User: Which surface of the DUF4363 family protein from a Syntrophomonadaceae bacterium does this minibinder cover?

Target: MALAVFIFFLAGGQYLKQPRGEMDNVPAYLAKVREDVMSESWDQAEIDCEKLESAWRMVIPRIQYSVERDDINSINRNLTRLKGWLMVKDKPNSMVELQEAEMFWNELGK

Starting binder: HVSMAAYKKAGNFLLGPVDEALADPNLSEEDRARKREIRRQISALVAELSKIVDEEGDEAKARAKLGEIIALLN

Modelled complex:
Amino acid sequence: MALAVFIFFLAGGQYLKQPRGEMDNVPAYLAKVREDVMSESWDQAEIDCEKLESAWRMVIPRIQYSVERDDINSINRNLTRLKGWLMVKDKPNSMVELQEAEMFWNELGK
Amino acid sequence: HVSMAAYKKAGNFLLGPVDEALADPNLSEEDRARKREIRRQISALVAELSKIVDEEGDEAKARAKLGEIIALLN
Repeated sequence: MALAVFIFFLAGGQYLKQPRGEMDNVPAYLAKVREDVMSESWDQAEIDCEKLESAWRMVIPRIQYSVERDDINSINRNLTRLKGWLMVKDKPNSMVELQEAEMFWNELGK
Repeated sequence: HVSMAAYKKAGNFLLGPVDEALADPNLSEEDRARKREIRRQISALVAELSKIVDEEGDEAKARAKLGEIIALLN
């Protein structure tokens, strides 16, 4: 496969979603919130979820013309539902929302 | 241990995204009507959740009601 074809394929939403630093590292904050929920560190989970949302808001303008709007909306819904379950310290349902958000993130830009 | 007040707070929080979605001027008339109906259903469930919290104090029922609200967010 020619390198130019790889670069063109990677120039889409998959390339643009990748973190450029700590502040926009959506996958890293997803993992942090998951760890917090697994250890039932609920105050920290809310803090890290705010950082996750901030990171996601930094990524959206970069990718919004390169991915489906419905894919962005799916992640937005997962984060809203996650915040709801974190407020009531619901471990199983928080883990479901995190797993779905990770799935949508991985599929983003494909 | 989760306070019963947290359930009311969570229910009220979940109305925000629906109201934000309804503020989008680019929604089609069909989508706007659908979201208005969902908003009506969520509002009724939030009122029921508040009643469970204020009158019954039953955490299991409050959690189940919150789950119903969350299921309507799509």

Advisor: It covers a helical stretch of the target, including Arg77, Thr80, Arg81, Lys83, Gly84, Trp85, Met87 and Val88, and the following loop with Lys89 and Asp90. The binder faces it mainly with its first and third helices. Every structure and outcome here is computed, and none has been confirmed by experiment.

User: Taking the starting binder as the incumbent, is the Ala6 to Ser variant predicted to bind less well?

Advisor: No, comparable binding is predicted. Either side chain only grazes the target's Met87 and Val88, so the added hydroxyl seems to matter little. The incumbent stays.

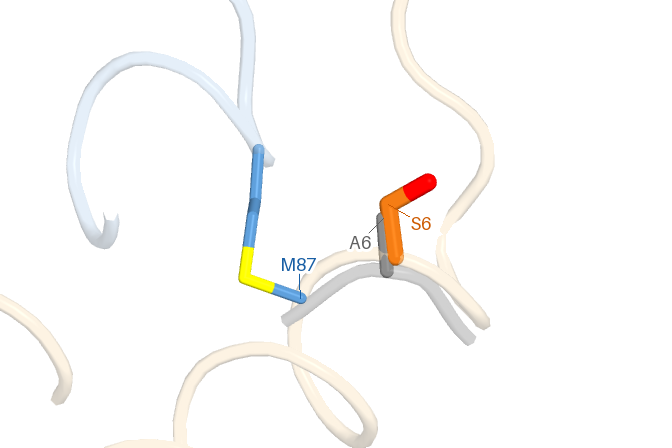
Ala6 to Ser near Met87, with the old side chain in gray, the new one in orange and target residues in blue. Here and below, any dashes link polar atoms that lie close in one sampled model; the discussion ignores those that don't recur across predictions.

User: Would the Ile70 to Trp variant lose grip on the target?

Advisor: Yes, its predicted grip loosens greatly. Ile70, in the third helix, rests on the target's Arg81 and Trp85. Trp keeps those contacts, reaches Gly84 and hydrogen bonds to the Arg81 backbone. Binder Leu73 gains contact with Thr80, but Pro17 loses it, and Asn74 loses its backbone hydrogen bond to Arg77. The large ring may shift the binder on its seat.

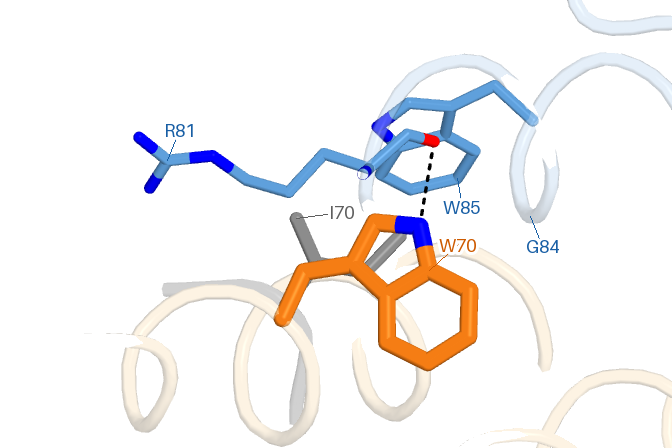
Ile70 to Trp, with the target's Arg81, Gly84 and Trp85.

User: Asn74 to Asp: good idea or bad idea for binding?

Advisor: Neither, as predicted binding holds steady. The binder's terminal Asn74 makes a backbone hydrogen bond to the target's Arg77, whereas Asp scarcely reaches it. No salt bridge appears despite the opposite charges, and the incumbent stands.

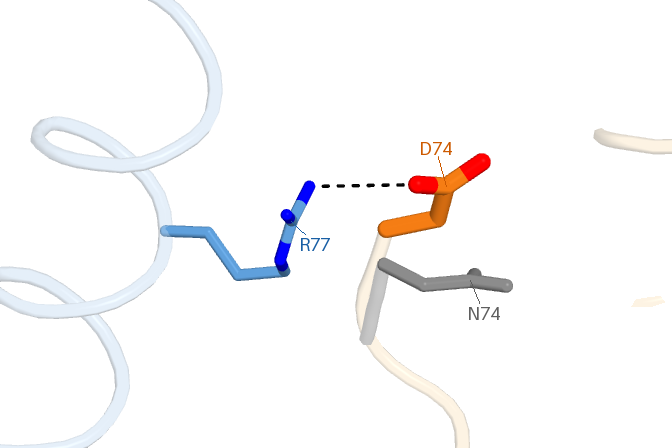
Asn74 to Asp beside the target's Arg77.

User: Is the Val2 to Ile variant expected to bind less well?

Advisor: Yes, it is predicted to bind more weakly. In the binder's opening loop, both residues lie against the target's Val88 and Lys89, so the contacts do not explain the drop.

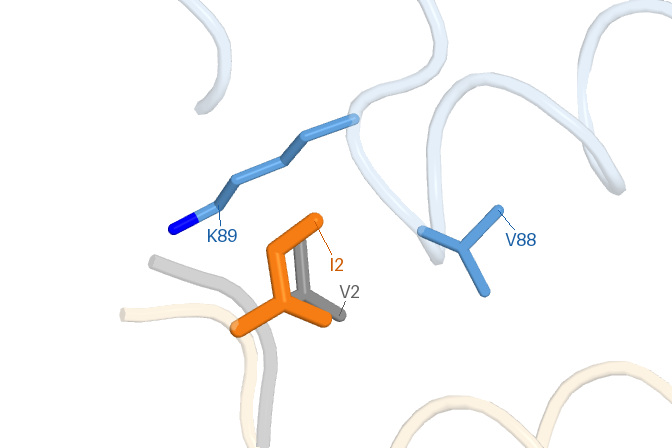
Val2 to Ile, with the target's Val88 and Lys89.

User: Would the grip loosen with Phe13 to Leu plus Pro17 to Glu?

Advisor: Yes, it is predicted to loosen. In the first helix, Leu still meets the target's Lys83 and Met87, as Phe does. Glu keeps Pro's contact with Thr80 and forms a salt bridge with Lys83, but sits near the target's like-charged Glu53. Binder Ile70 gains Gly84 while Leu66 leaves Trp85. Repulsion or the missing aromatic ring could be responsible; the pair cannot separate them.

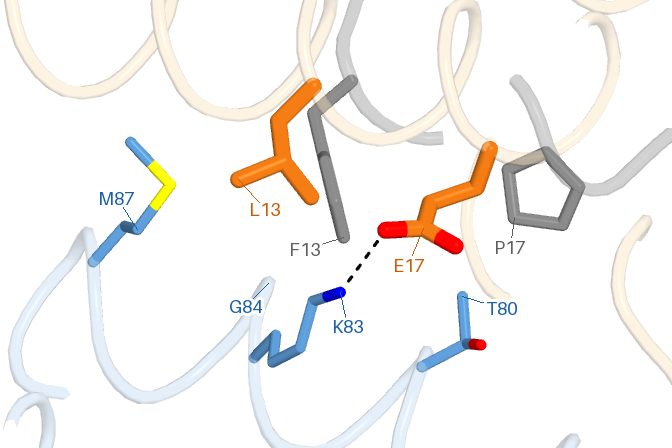
Phe13 to Leu and Pro17 to Glu, with the target's Thr80, Lys83, Gly84 and Met87.

User: Is Val2 to Ser with Ile70 to Leu a good or bad idea?

Advisor: A bad one, since predicted binding drops. Ser keeps Val's contact with the target's Val88 and hydrogen bonds to its backbone, but lets go of Lys89. Leu, like Ile, lies on Arg81 and Trp85, and adds a backbone hydrogen bond to Arg81. Binder Arg63 gains Trp85, while the Pro17 contact with Thr80 and the Asn74 bond to Arg77 disappear. Either edit could carry the cost.

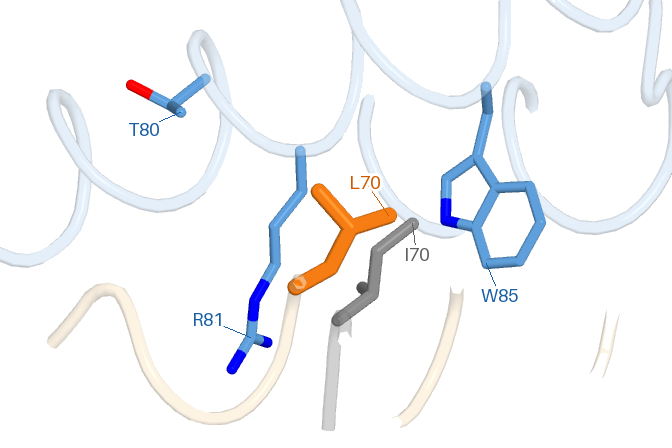
Ile70 to Leu, with the target's Thr80, Arg81 and Trp85.

User: Is the Ala10 to Val variant predicted to bind less well than the incumbent?

Advisor: Yes, its predicted binding is weaker. Ala10, in the first helix, sits against the target's Met87, and Val touches Gly84 as well. Glycine has no side chain and lets helices approach closely, so a branched residue opposite may hold them apart.

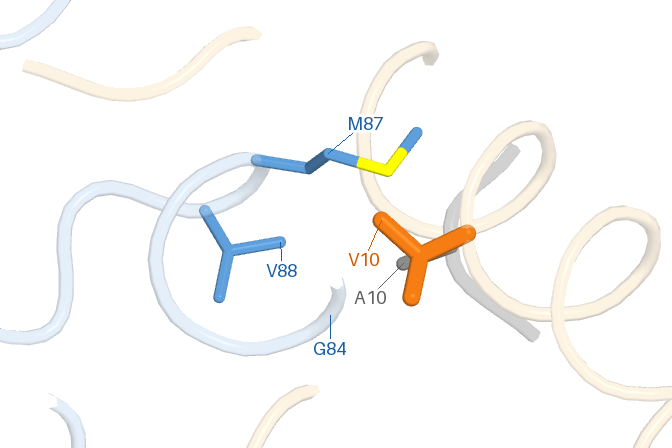
Ala10 to Val, facing the target's Gly84, Met87 and Val88.

User: Would a variant with Val2 to Phe and Phe13 to Asn lose grip?

Advisor: Yes, its modelled grip is far looser. The incumbent's Val2 meets the target's Val88 and Lys89, and its Phe13 covers Lys83 and Met87. The variant has no reliable pose from which to read contacts. Small, polar Asn would plausibly cover methionine poorly, but its effect is not isolated.

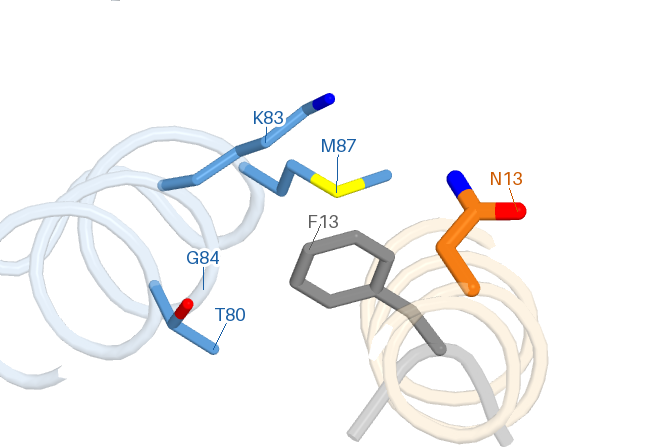
Phe13 to Asn, with the target's Thr80, Lys83, Gly84 and Met87.

User: Tyr7 to Ile: good or bad for binding?

Advisor: Bad, with a steep predicted drop. Both side chains reach from the first helix to the target's Val88. Binder Arg63 gains a hydrogen bond to the Val88 backbone, but Leu66 loses Trp85 and Asn74 loses its bond to Arg77. A short, branched residue may be unable to fill the space of a flat ring.

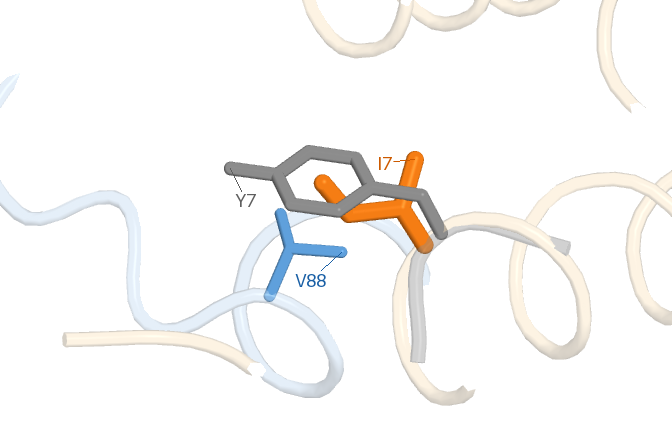
Tyr7 to Ile beside the target's Val88.

User: Is Ala10 to Ile expected to bind less well than the incumbent?

Advisor: Yes, it is predicted to bind much more weakly. Where Ala tucks against the target's Met87, Ile yields no dependable pose. Together with the Val result, this suggests that the penalty grows with bulk here.

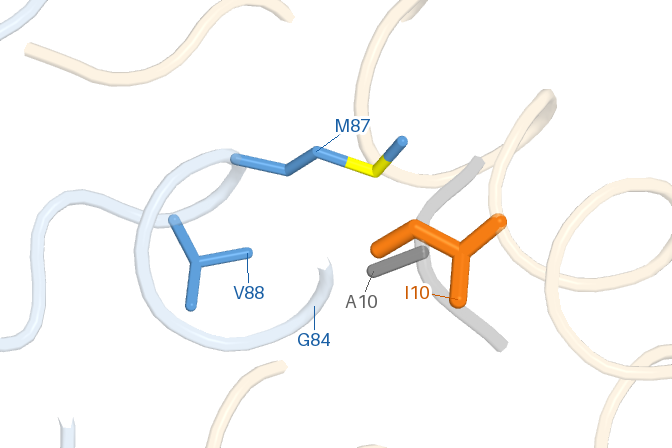
Ala10 to Ile, with the target's Gly84, Met87 and Val88.

User: If His1 to Trp and Ala10 to Tyr were combined, would the grip loosen?

Advisor: Yes, and sharply in the prediction. His1, at the binder's tip, only brushes the target's Lys89, while Ala10 rests on Met87. The variant cannot be placed with confidence. Crowding by Tyr would fit the other edits at position 10, though Trp may contribute.

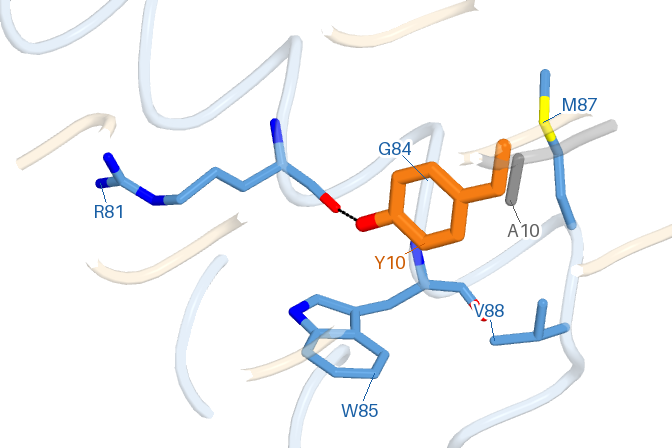
Ala10 to Tyr, with the target's Arg81, Gly84, Trp85, Met87 and Val88.

User: Is Leu66 to Gln a good idea or a bad one?

Advisor: A bad one, as computed affinity falls. Leu66, in the third helix, nestles against the target's Trp85 and Val88. Gln keeps both and hydrogen bonds to the Gly84 backbone, but binder Leu73 and Asn74 lose their backbone bonds to Arg81 and Arg77. A polar amide probably suits this oily patch less well.

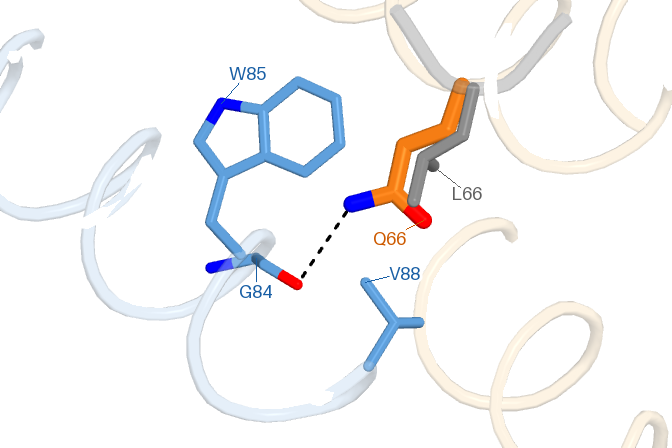
Leu66 to Gln, with the target's Gly84, Trp85 and Val88.

User: Is a variant with Lys9 to Val and Arg63 to Ala expected to bind less well?

Advisor: Yes, its predicted binding is far weaker. Lys9, in the first helix, hardly touches the target's Met87, whereas Arg63, in the third, forms a salt bridge with Asp90. No trustworthy pose emerges for the variant. Removing that charge pair is a plausible cause, although Val could also do harm.

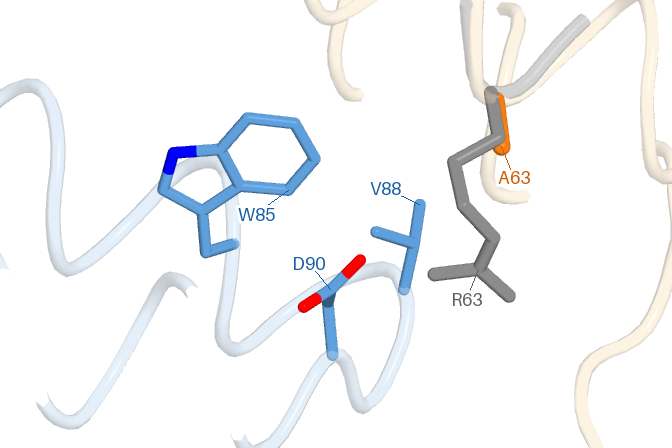
Arg63 to Ala, with the target's Trp85, Val88 and Asp90.

User: Would Tyr7 to Asn plus Lys9 to Asn cost the binder its grip?

Advisor: Yes, the predicted grip loosens a great deal. Tyr7 lies on the target's Val88 and Lys9 skims Met87, but neither Asn holds a lasting contact. Binder Val2 leaves Val88 and Lys89, and Ala10 leaves Met87. Instead, Phe13 meets Gly84, Leu49 meets Met87 and Arg63 meets Val88. The binder appears to shift, perhaps for want of the ring, though both edits are candidates.

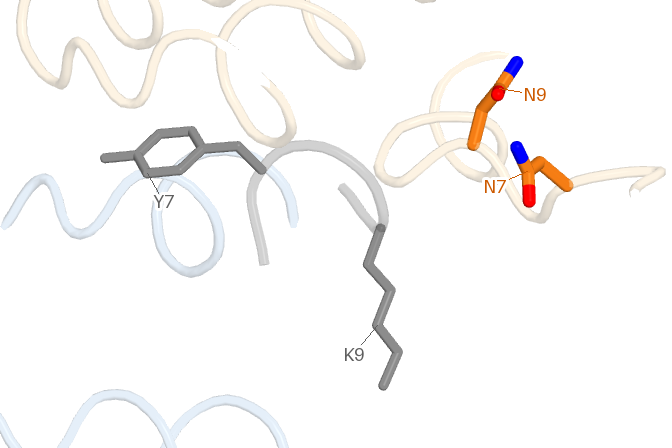
Tyr7 to Asn and Lys9 to Asn, with the old binder laid onto the new pose and no target residue near enough to draw.

User: Tyr7 to Phe: good or bad for binding?

Advisor: Good, since predicted affinity rises, and this variant becomes the incumbent. Phe keeps the ring against the target's Val88 and sheds the hydroxyl, which may suit a nonpolar neighbor. Binder Leu73 loses its backbone bond to Arg81, and Arg63 gains a hydrogen bond to the Val88 backbone. That bond also appears with Ile7, so it cannot be the whole explanation.

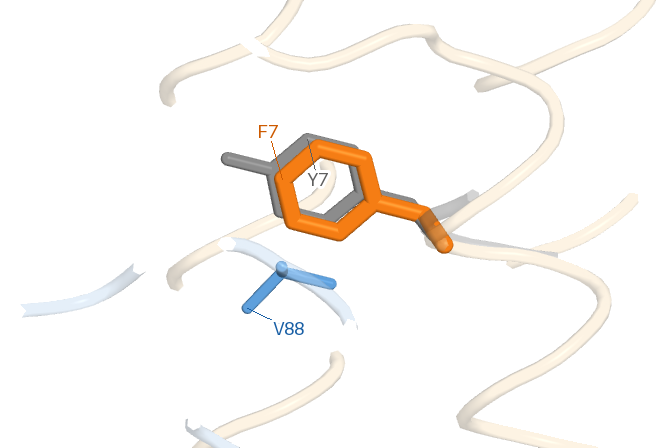
Tyr7 to Phe beside the target's Val88.

User: Is Ala6 to Ser with Pro17 to His expected to bind less well than this incumbent?

Advisor: No, better binding is predicted, and both edits carry forward. Ser, like Ala, only grazes the target's Met87 and Val88. Pro17 makes little contact with Thr80 in the Phe7 design, whereas His settles against it. Binder Lys9 loses a contact with Met87. Since Ser6 alone makes little difference in the starting binder, His is the likelier contributor, though it is not tested alone.

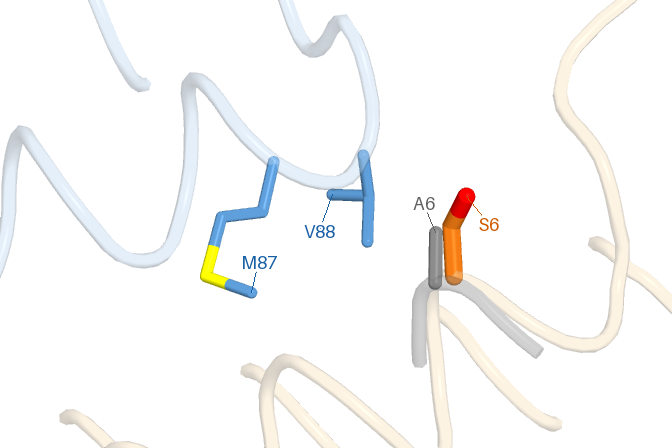
Ala6 to Ser, with the target's Met87 and Val88.

User: Would His17 to Lys with Arg63 to Glu loosen the grip?

Advisor: Yes, a looser grip is predicted, so the incumbent stays. Lys keeps the contact His has with the target's Thr80. Arg63 lies against Asp90, forms a salt bridge with it and hydrogen bonds to the Val88 backbone. Glu loses all of this and puts a negative charge near Asp90. Repulsion is a likely cause, but Lys may share the blame.

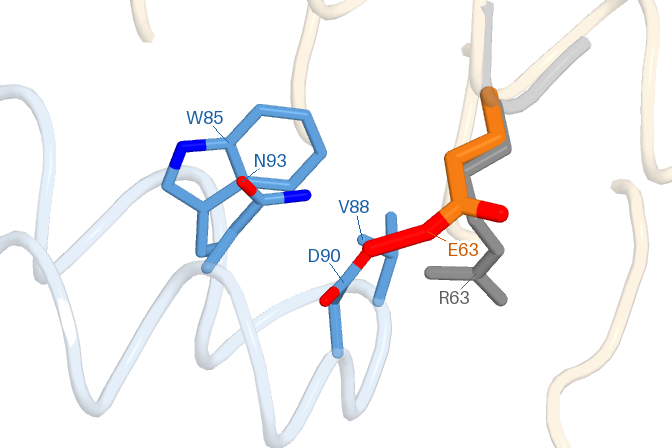
Arg63 to Glu, with the target's Trp85, Val88, Asp90 and Asn93.

User: Which design comes out best overall?

Advisor: The one carrying Ala6 to Ser, Tyr7 to Phe and Pro17 to His. It is predicted to bind better than the starting binder, with a confidently modelled interface.

Final binder: HVSMASFKKAGNFLLGHVDEALADPNLSEEDRARKREIRRQISALVAELSKIVDEEGDEAKARAKLGEIIALLN

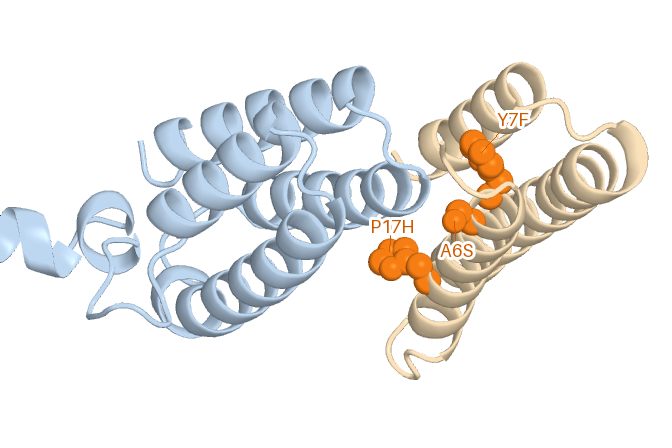
The final complex, with the target in pale blue, the binder in pale orange and side chains that differ from the start as orange spheres.

User: What does this target want from a binder?

Advisor: The predictions favor close nonpolar packing around the target's Trp85, Met87 and Val88. On the binder, that means an aromatic ring at position 7, preferably Phe, a small Ala at 10, Leu at 66 and Ile at 70, with Val2 against Val88. They also favor Arg63 opposite the target's Asp90, Phe13 over Lys83 and Met87, and His17 on Thr80, though that evidence comes from paired edits. Positions 6 and 74 tolerate the modest changes tried.

They disfavor extra bulk at 10 or 70, losing the ring at 7, a polar residue at 66 and, probably, negative charge facing the target's Asp90 or Glu53. A new hydrogen bond or salt bridge is no guarantee of better predicted binding, particularly when existing contacts slip.